Q: The target is bacterial S-adenosylmethionine tRNA ribosyltransferase: MSAATAPGNDPDKLAEQLEVAMLALLAHRGVGKTICPSEAARRVQPDDWRPLMDLTRTVACQLIDQGRLVATQRGIAVDLVNVHGPIRLRLPVP

The starting antibody Fv, numbered sequentially along each chain, is: VH: QVQLVQSGAEVKKPGASVKVSCKAFGYTFTSYGIHWVRQAPGQGLEWVGWINSRSGDTNYAQKFQGRVTMTRDTSISTAYMELSRLRSDDTAVYYCARPNNRDSNGWIWGQGTMVTVSS VL: DIQMTQSPSSVSASVGDRVTIACRASESVLIFVNWYQQRPGKAPQLLIYAASNLISGVPSRFSGSGSGTDFTLTINSLQPEDFATYYCQQITSSSYTFGGGTKLEIK

A: All structures and outcomes here are computed predictions, untested by experiment.

Q: Does light L30Q/I91R reduce predicted affinity for the target?

A: Yes, predicted affinity drops, so the start remains the baseline. Two hydrophobic loop residues turn polar or charged, but neither design has a reliable pose to explain the loss.

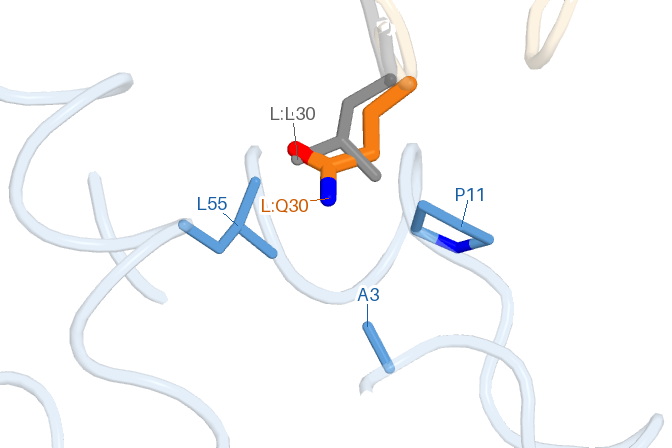
Light L30Q near target Ala3, Pro11 and Leu55, with the old binder overlaid on the new pose, the old side chain gray, the new orange and the target blue. The close-ups each come from a single predicted structure, whose polar contacts are dashed; the text goes by what most predictions agree on, which may be fewer bonds.

Q: I'm curious whether heavy S31V/R54A/D103T holds the target more firmly in the predictions.

A: No, less firmly, as modelled. A hydroxyl and two charges leave the heavy loops, though their contacts are uncertain.

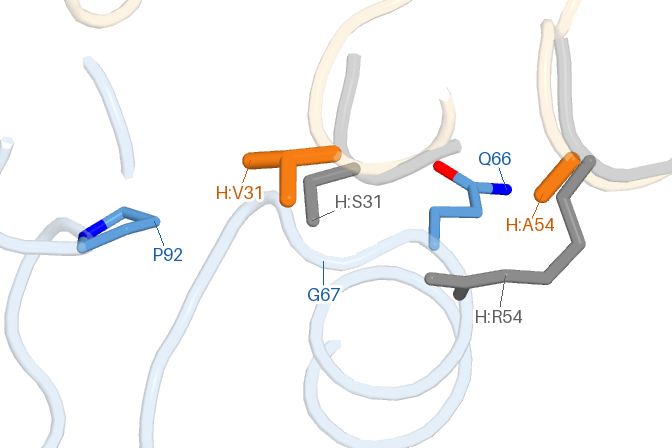
Heavy S31V/R54A near target Gln66, Gly67 and Pro92, old binder overlaid.

Q: What is the expected affinity change for heavy R102N with light Y96K?

A: A predicted decrease. CDR-H3 loses a positive charge and CDR-L3 trades a ring for one, with no dependable view of either site.

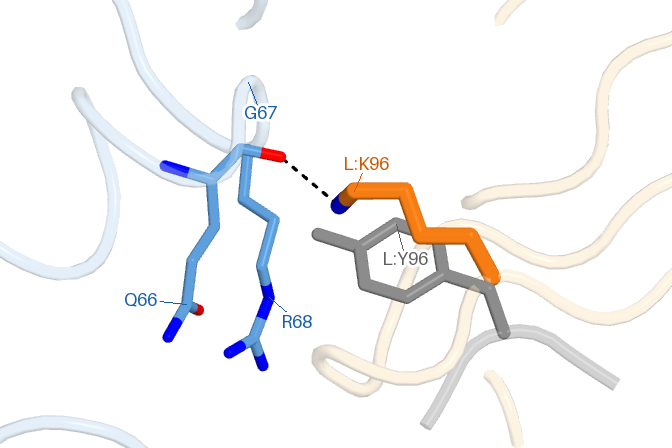
Light Y96K near target Gln66, Gly67 and Arg68.

Q: Does heavy R102W with light S93Y/Y96D weaken or strengthen the modelled association?

A: It is predicted to weaken it. Two bulky rings arrive and light 96 turns acidic, but the docking stays unresolved.

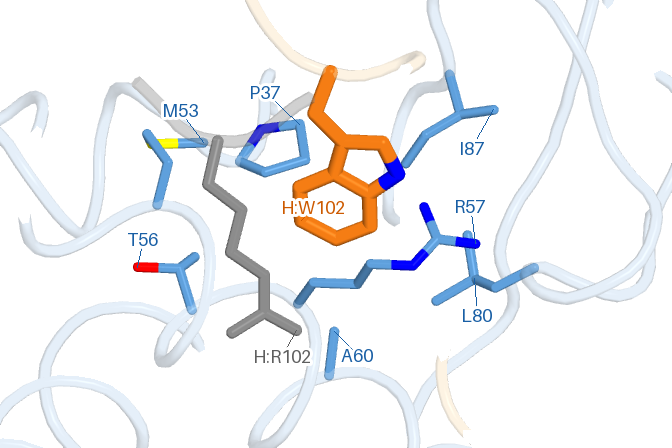
Heavy R102W near target Met53, Thr56 and Arg57, old binder overlaid.

Q: Does light I31L/S94D reduce computed affinity?

A: Yes, computed affinity falls. One change reshapes a hydrophobic side chain and the other adds a charge; either could be responsible.

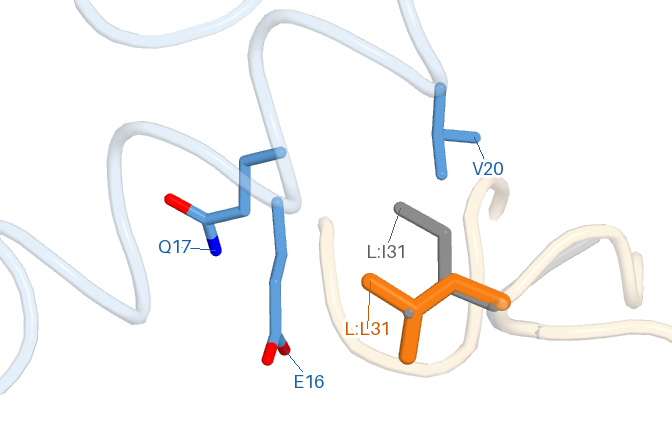
Light I31L near target Glu16, Gln17 and Val20, old binder overlaid.

Q: Is heavy W50R with light N53V/I55F expected to bind more firmly than the baseline?

A: No, it is expected to bind less firmly. A broad CDR-H2 ring gives way to a flexible cation and CDR-L2 gains hydrophobic bulk, without a trustworthy pose.

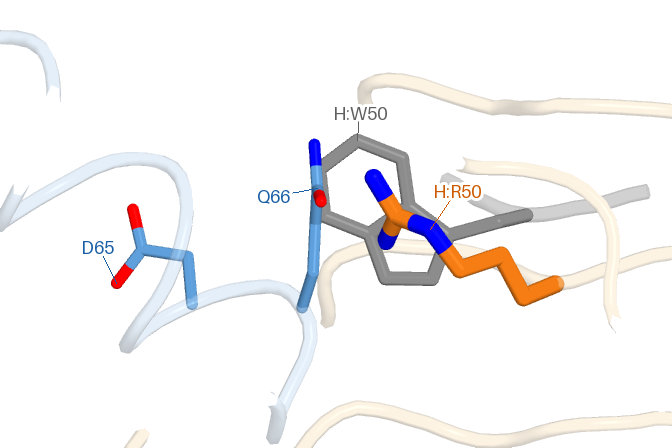
Heavy W50R near target Asp65 and Gln66.

Q: What affinity change is expected for heavy N101M with light F32E?

A: A decrease is expected. CDR-H3 loses a hydrogen-bonding amide and CDR-L1 swaps a ring for an acid, but no contacts can be assigned.

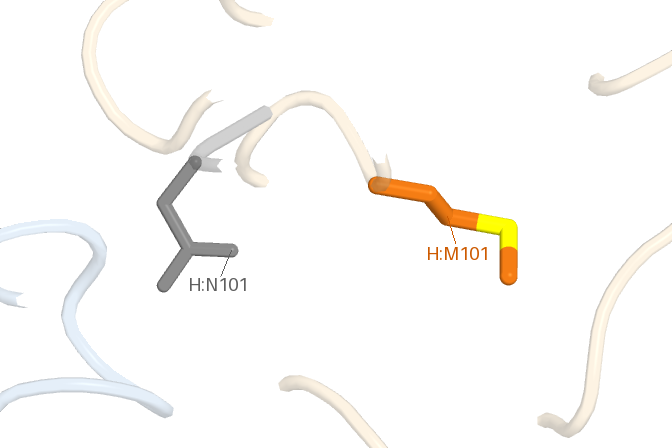
Heavy N101M, old binder overlaid, with no target residue close enough to draw.

Q: Does heavy S31P/D103S/N105S weaken or strengthen the predicted association?

A: Neither, as computed, so the baseline stays. This variant does settle into a pose: heavy Pro31 grazes target Asp65 and Asp79, heavy Ser103 brushes target Pro94, and heavy Ser105 finds no stable partner. Such marginal contacts may add little.

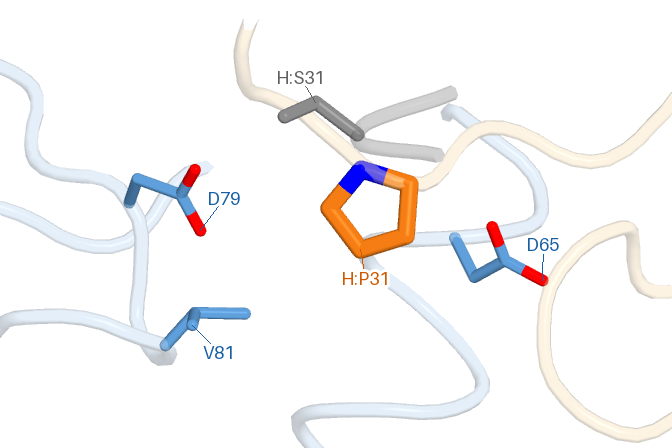
Heavy S31P near target Asp65, Asp79 and Val81.

Q: Does heavy G33R/R54I reduce modelled affinity?

A: Yes, modelled affinity declines. Arginine needs far more room than glycine, but with the placement uncertain and heavy Arg54 also replaced, crowding is only a guess.

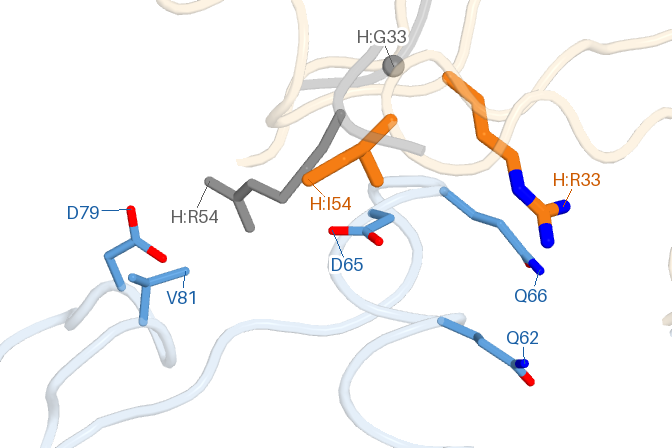
Heavy G33R/R54I near target Gln62, Asp65, Gln66 and Asp79.

Q: Is the target predicted to be held more firmly with heavy W50S and light I91Q?

A: No, the predicted hold is looser. Both changes replace hydrophobic surface with polar groups, whose partners remain unclear.

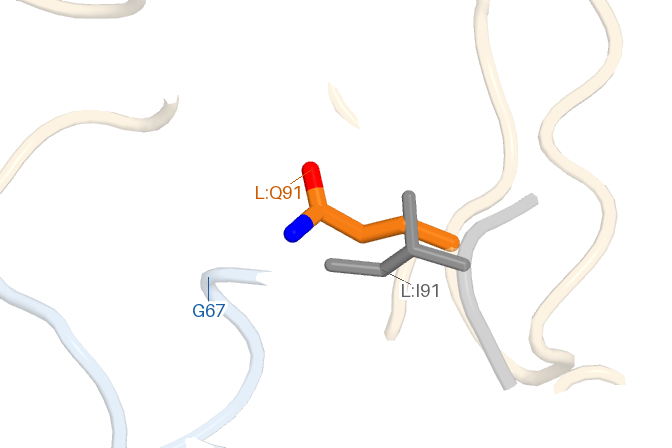
Light I91Q near target Gly67.

Q: What is the expected affinity change for heavy W50N with light I55Y?

A: A computed decrease, leaving the start as the baseline. Heavy 50 may dislike polar replacements, though each comes with other changes and no reliable pose.

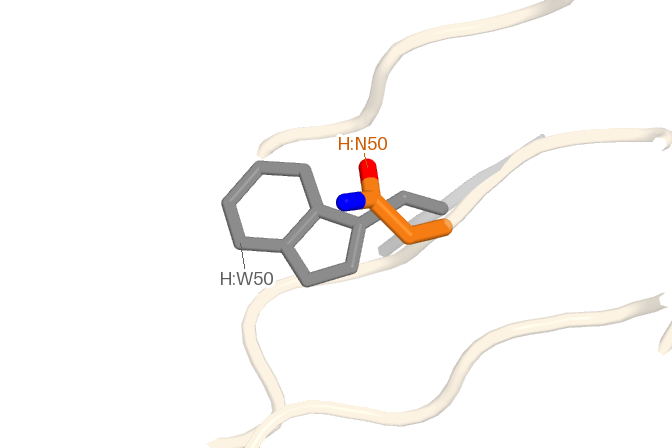
Heavy W50N, old binder overlaid, with no target residue within drawing range.

Q: Does heavy N52S with light Y96F weaken or strengthen the modelled association?

A: It greatly strengthens the modelled association and becomes the baseline. Where the pose was uncertain, heavy Ser52 now hydrogen-bonds to target Asp65, and light Phe96 rests against target Arg68. The shorter serine may fit the carboxylate better, while a ring without its hydroxyl may suit the arginine's hydrocarbon stem. This round cannot divide the credit.

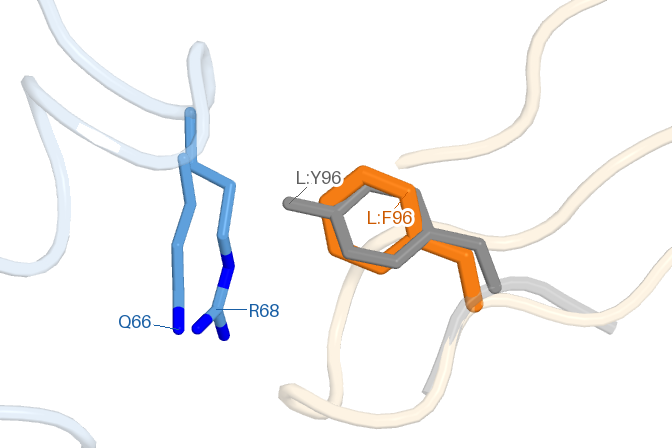
Light Y96F near target Gln66 and Arg68.

Q: Does heavy N101V with light L30Y/F96L reduce predicted affinity?

A: Yes, predicted affinity decreases, and the changes are dropped. Heavy 101 goes from skimming target Ile64, Gly67, Leu69 and Val70 to packing against Gly67, Val70 and Pro92, and heavy Arg102 picks up target Ala77. However, light 30 gives up target Leu23 and Ala27 for a faint touch on Val20, and light Leu96 scarcely reaches target Arg68. The light-chain losses may outweigh the gains.

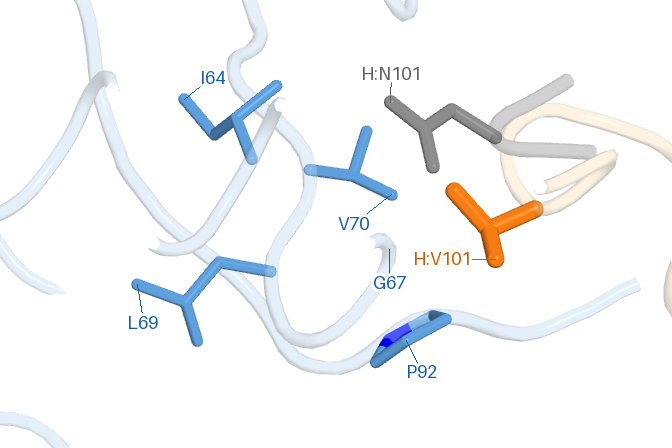
Heavy N101V near target Ile64, Gly67, Leu69, Val70 and Pro92.

Q: I'm curious whether heavy Y32M/N105P with light S56R gives a firmer computed hold.

A: Yes, the computed hold is firmer, making this the baseline. Heavy Met32 presses against target Asp65, which the tyrosine only grazed. Heavy Pro105 meets target Pro92, where asparagine had no lasting contact, and may also stiffen CDR-H3. Light Arg56 loses the serine's slight touch on target Pro94.

Elsewhere, heavy Arg102 gains packing with target Ala77, and light Phe96 with target Gln66. The bond from heavy Ser52 to target Asp65 disappears, as does light Ile55's packing against target Pro94.

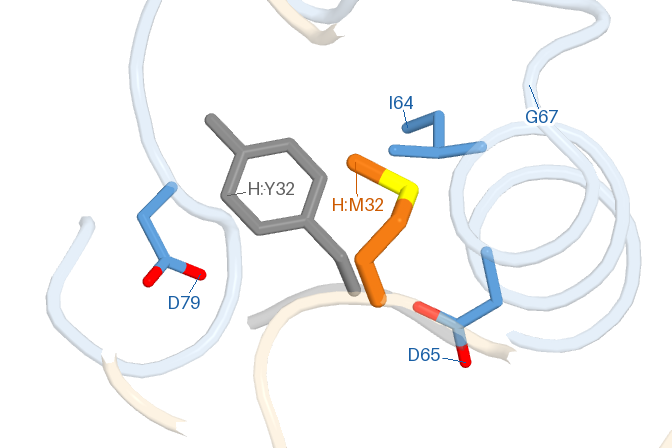
Heavy Y32M near target Ile64, Asp65, Gly67 and Asp79.

Q: What affinity change is expected for heavy M32Y with light T92F?

A: A predicted increase, and both carry forward. Light Phe92 keeps the threonine's backbone hydrogen bond to target Arg68 and adds packing against target Val20 and Leu23, a nonpolar patch that plausibly suits a ring.

Heavy Tyr32 again only grazes target Asp65, but heavy Ser31, Ser52 and Asn101 gain hydrogen bonds to target Asp79, Asp65 and the Ile64 backbone, respectively. Light Leu30 loses its packing with target Leu23 and Ala27, and light Tyr49 with target Val93. Either change could drive the improvement.

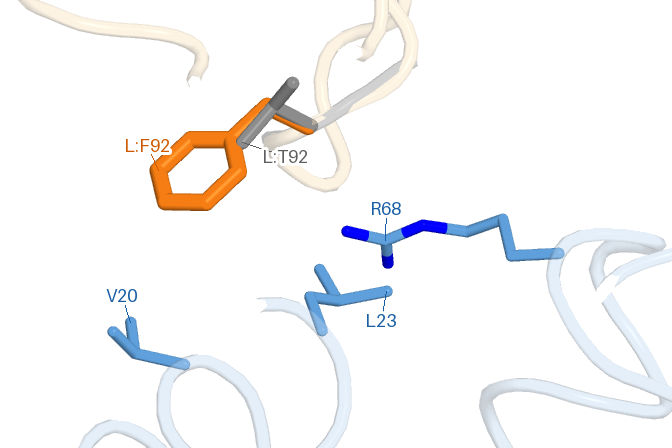
Light T92F near target Val20, Leu23 and Arg68.

Q: Does heavy W50L/R54Y weaken or strengthen the computed association?

A: Neither, by prediction, so the baseline stands. Heavy Trp50 lies against target Asp65 and Gln66, while leucine keeps only Gln66. Heavy Tyr54 loses the arginine's glancing contact with target Cys61 and Asp65. A smaller hydrophobic residue may therefore suffice at heavy 50.

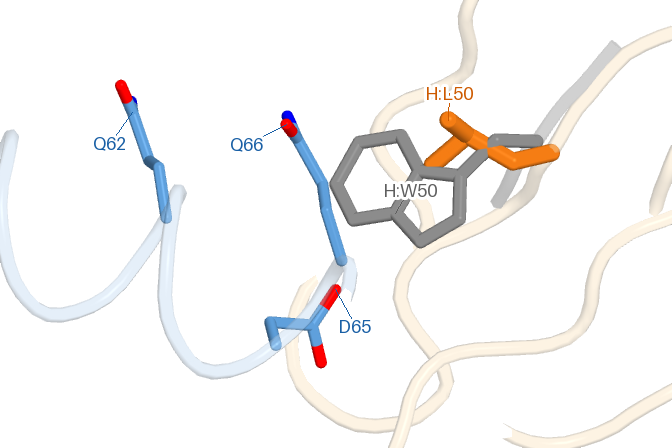
Heavy W50L near target Gln62, Asp65 and Gln66.

Q: Does heavy R102P with light F96Y reduce expected affinity?

A: Yes, expected affinity falls, and neither is kept. Heavy Pro102 lies against target Val70 and Ala77 but forfeits the arginine's salt bridge to target Asp79. Light Tyr96 keeps target Arg68 and loses Gln66.

Heavy Asn101 also loses its hydrogen bonds to the target backbone at Ile64 and Leu69 and its packing against Gly67, perhaps because the neighbouring proline reshapes the loop. Light Leu30 regains target Ala27, apparently too little to compensate.

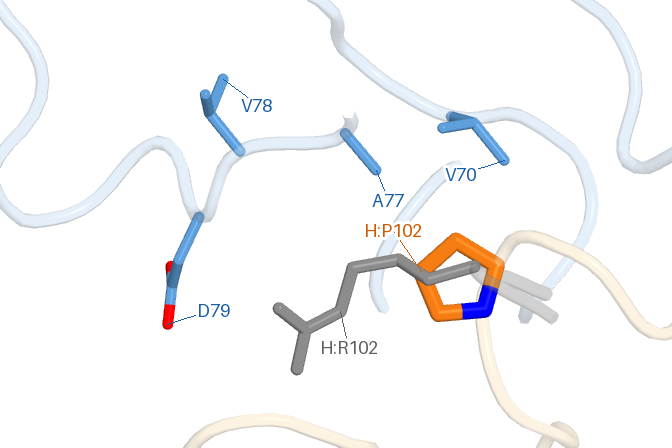
Heavy R102P near target Val70, Ala77, Val78 and Asp79.

Q: Which design comes out best overall?

A: The one with heavy N52S/N105P and light S56R/T92F/Y96F, which has a confidently modelled interface and is predicted to bind far better than the start: VH: QVQLVQSGAEVKKPGASVKVSCKAFGYTFTSYGIHWVRQAPGQGLEWVGWISSRSGDTNYAQKFQGRVTMTRDTSISTAYMELSRLRSDDTAVYYCARPNNRDSPGWIWGQGTMVTVSS VL: DIQMTQSPSSVSASVGDRVTIACRASESVLIFVNWYQQRPGKAPQLLIYAASNLIRGVPSRFSGSGSGTDFTLTINSLQPEDFATYYCQQIFSSSFTFGGGTKLEIK

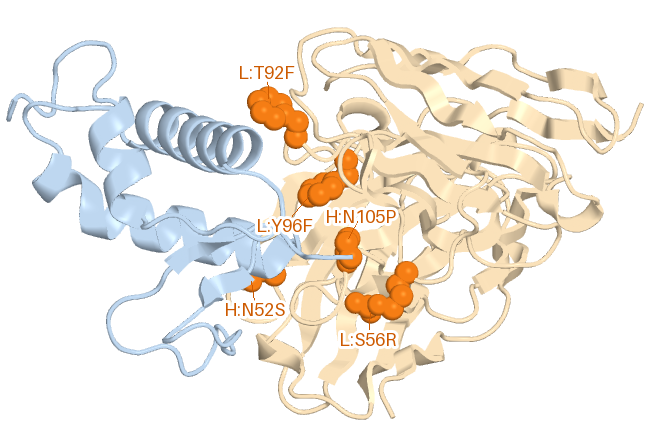
The whole final complex, with the target pale blue, the binder pale orange and side chains that differ from the start as orange spheres.

Q: What does this target want from a binder?

A: The predictions favor polar partners for its acids. Heavy Ser52 and the heavy Gly33 backbone bond to target Asp65, while heavy Ser31 and positively charged Arg102 engage target Asp79. Heavy His35 and Asn101 hydrogen-bond to the target backbone between Ile64 and Leu69, and the backbones of light 91 and 92 hold target Arg68.

Around these, they favor nonpolar rings: light Phe96 against target Gln66 and Arg68, light Phe92 and Phe32 along the target helix bearing Val20, Leu23 and Ala27, and heavy Pro105 and light Tyr49 around target Pro92. Heavy 50 appears to suit tryptophan or leucine against target Gln66.

They disfavor variants with polar residues at heavy 50 or light 91, arginine at heavy 33, or replacements for heavy Asn101, heavy Arg102 or light Phe96. Every round combines changes, so each single-position preference remains an inference.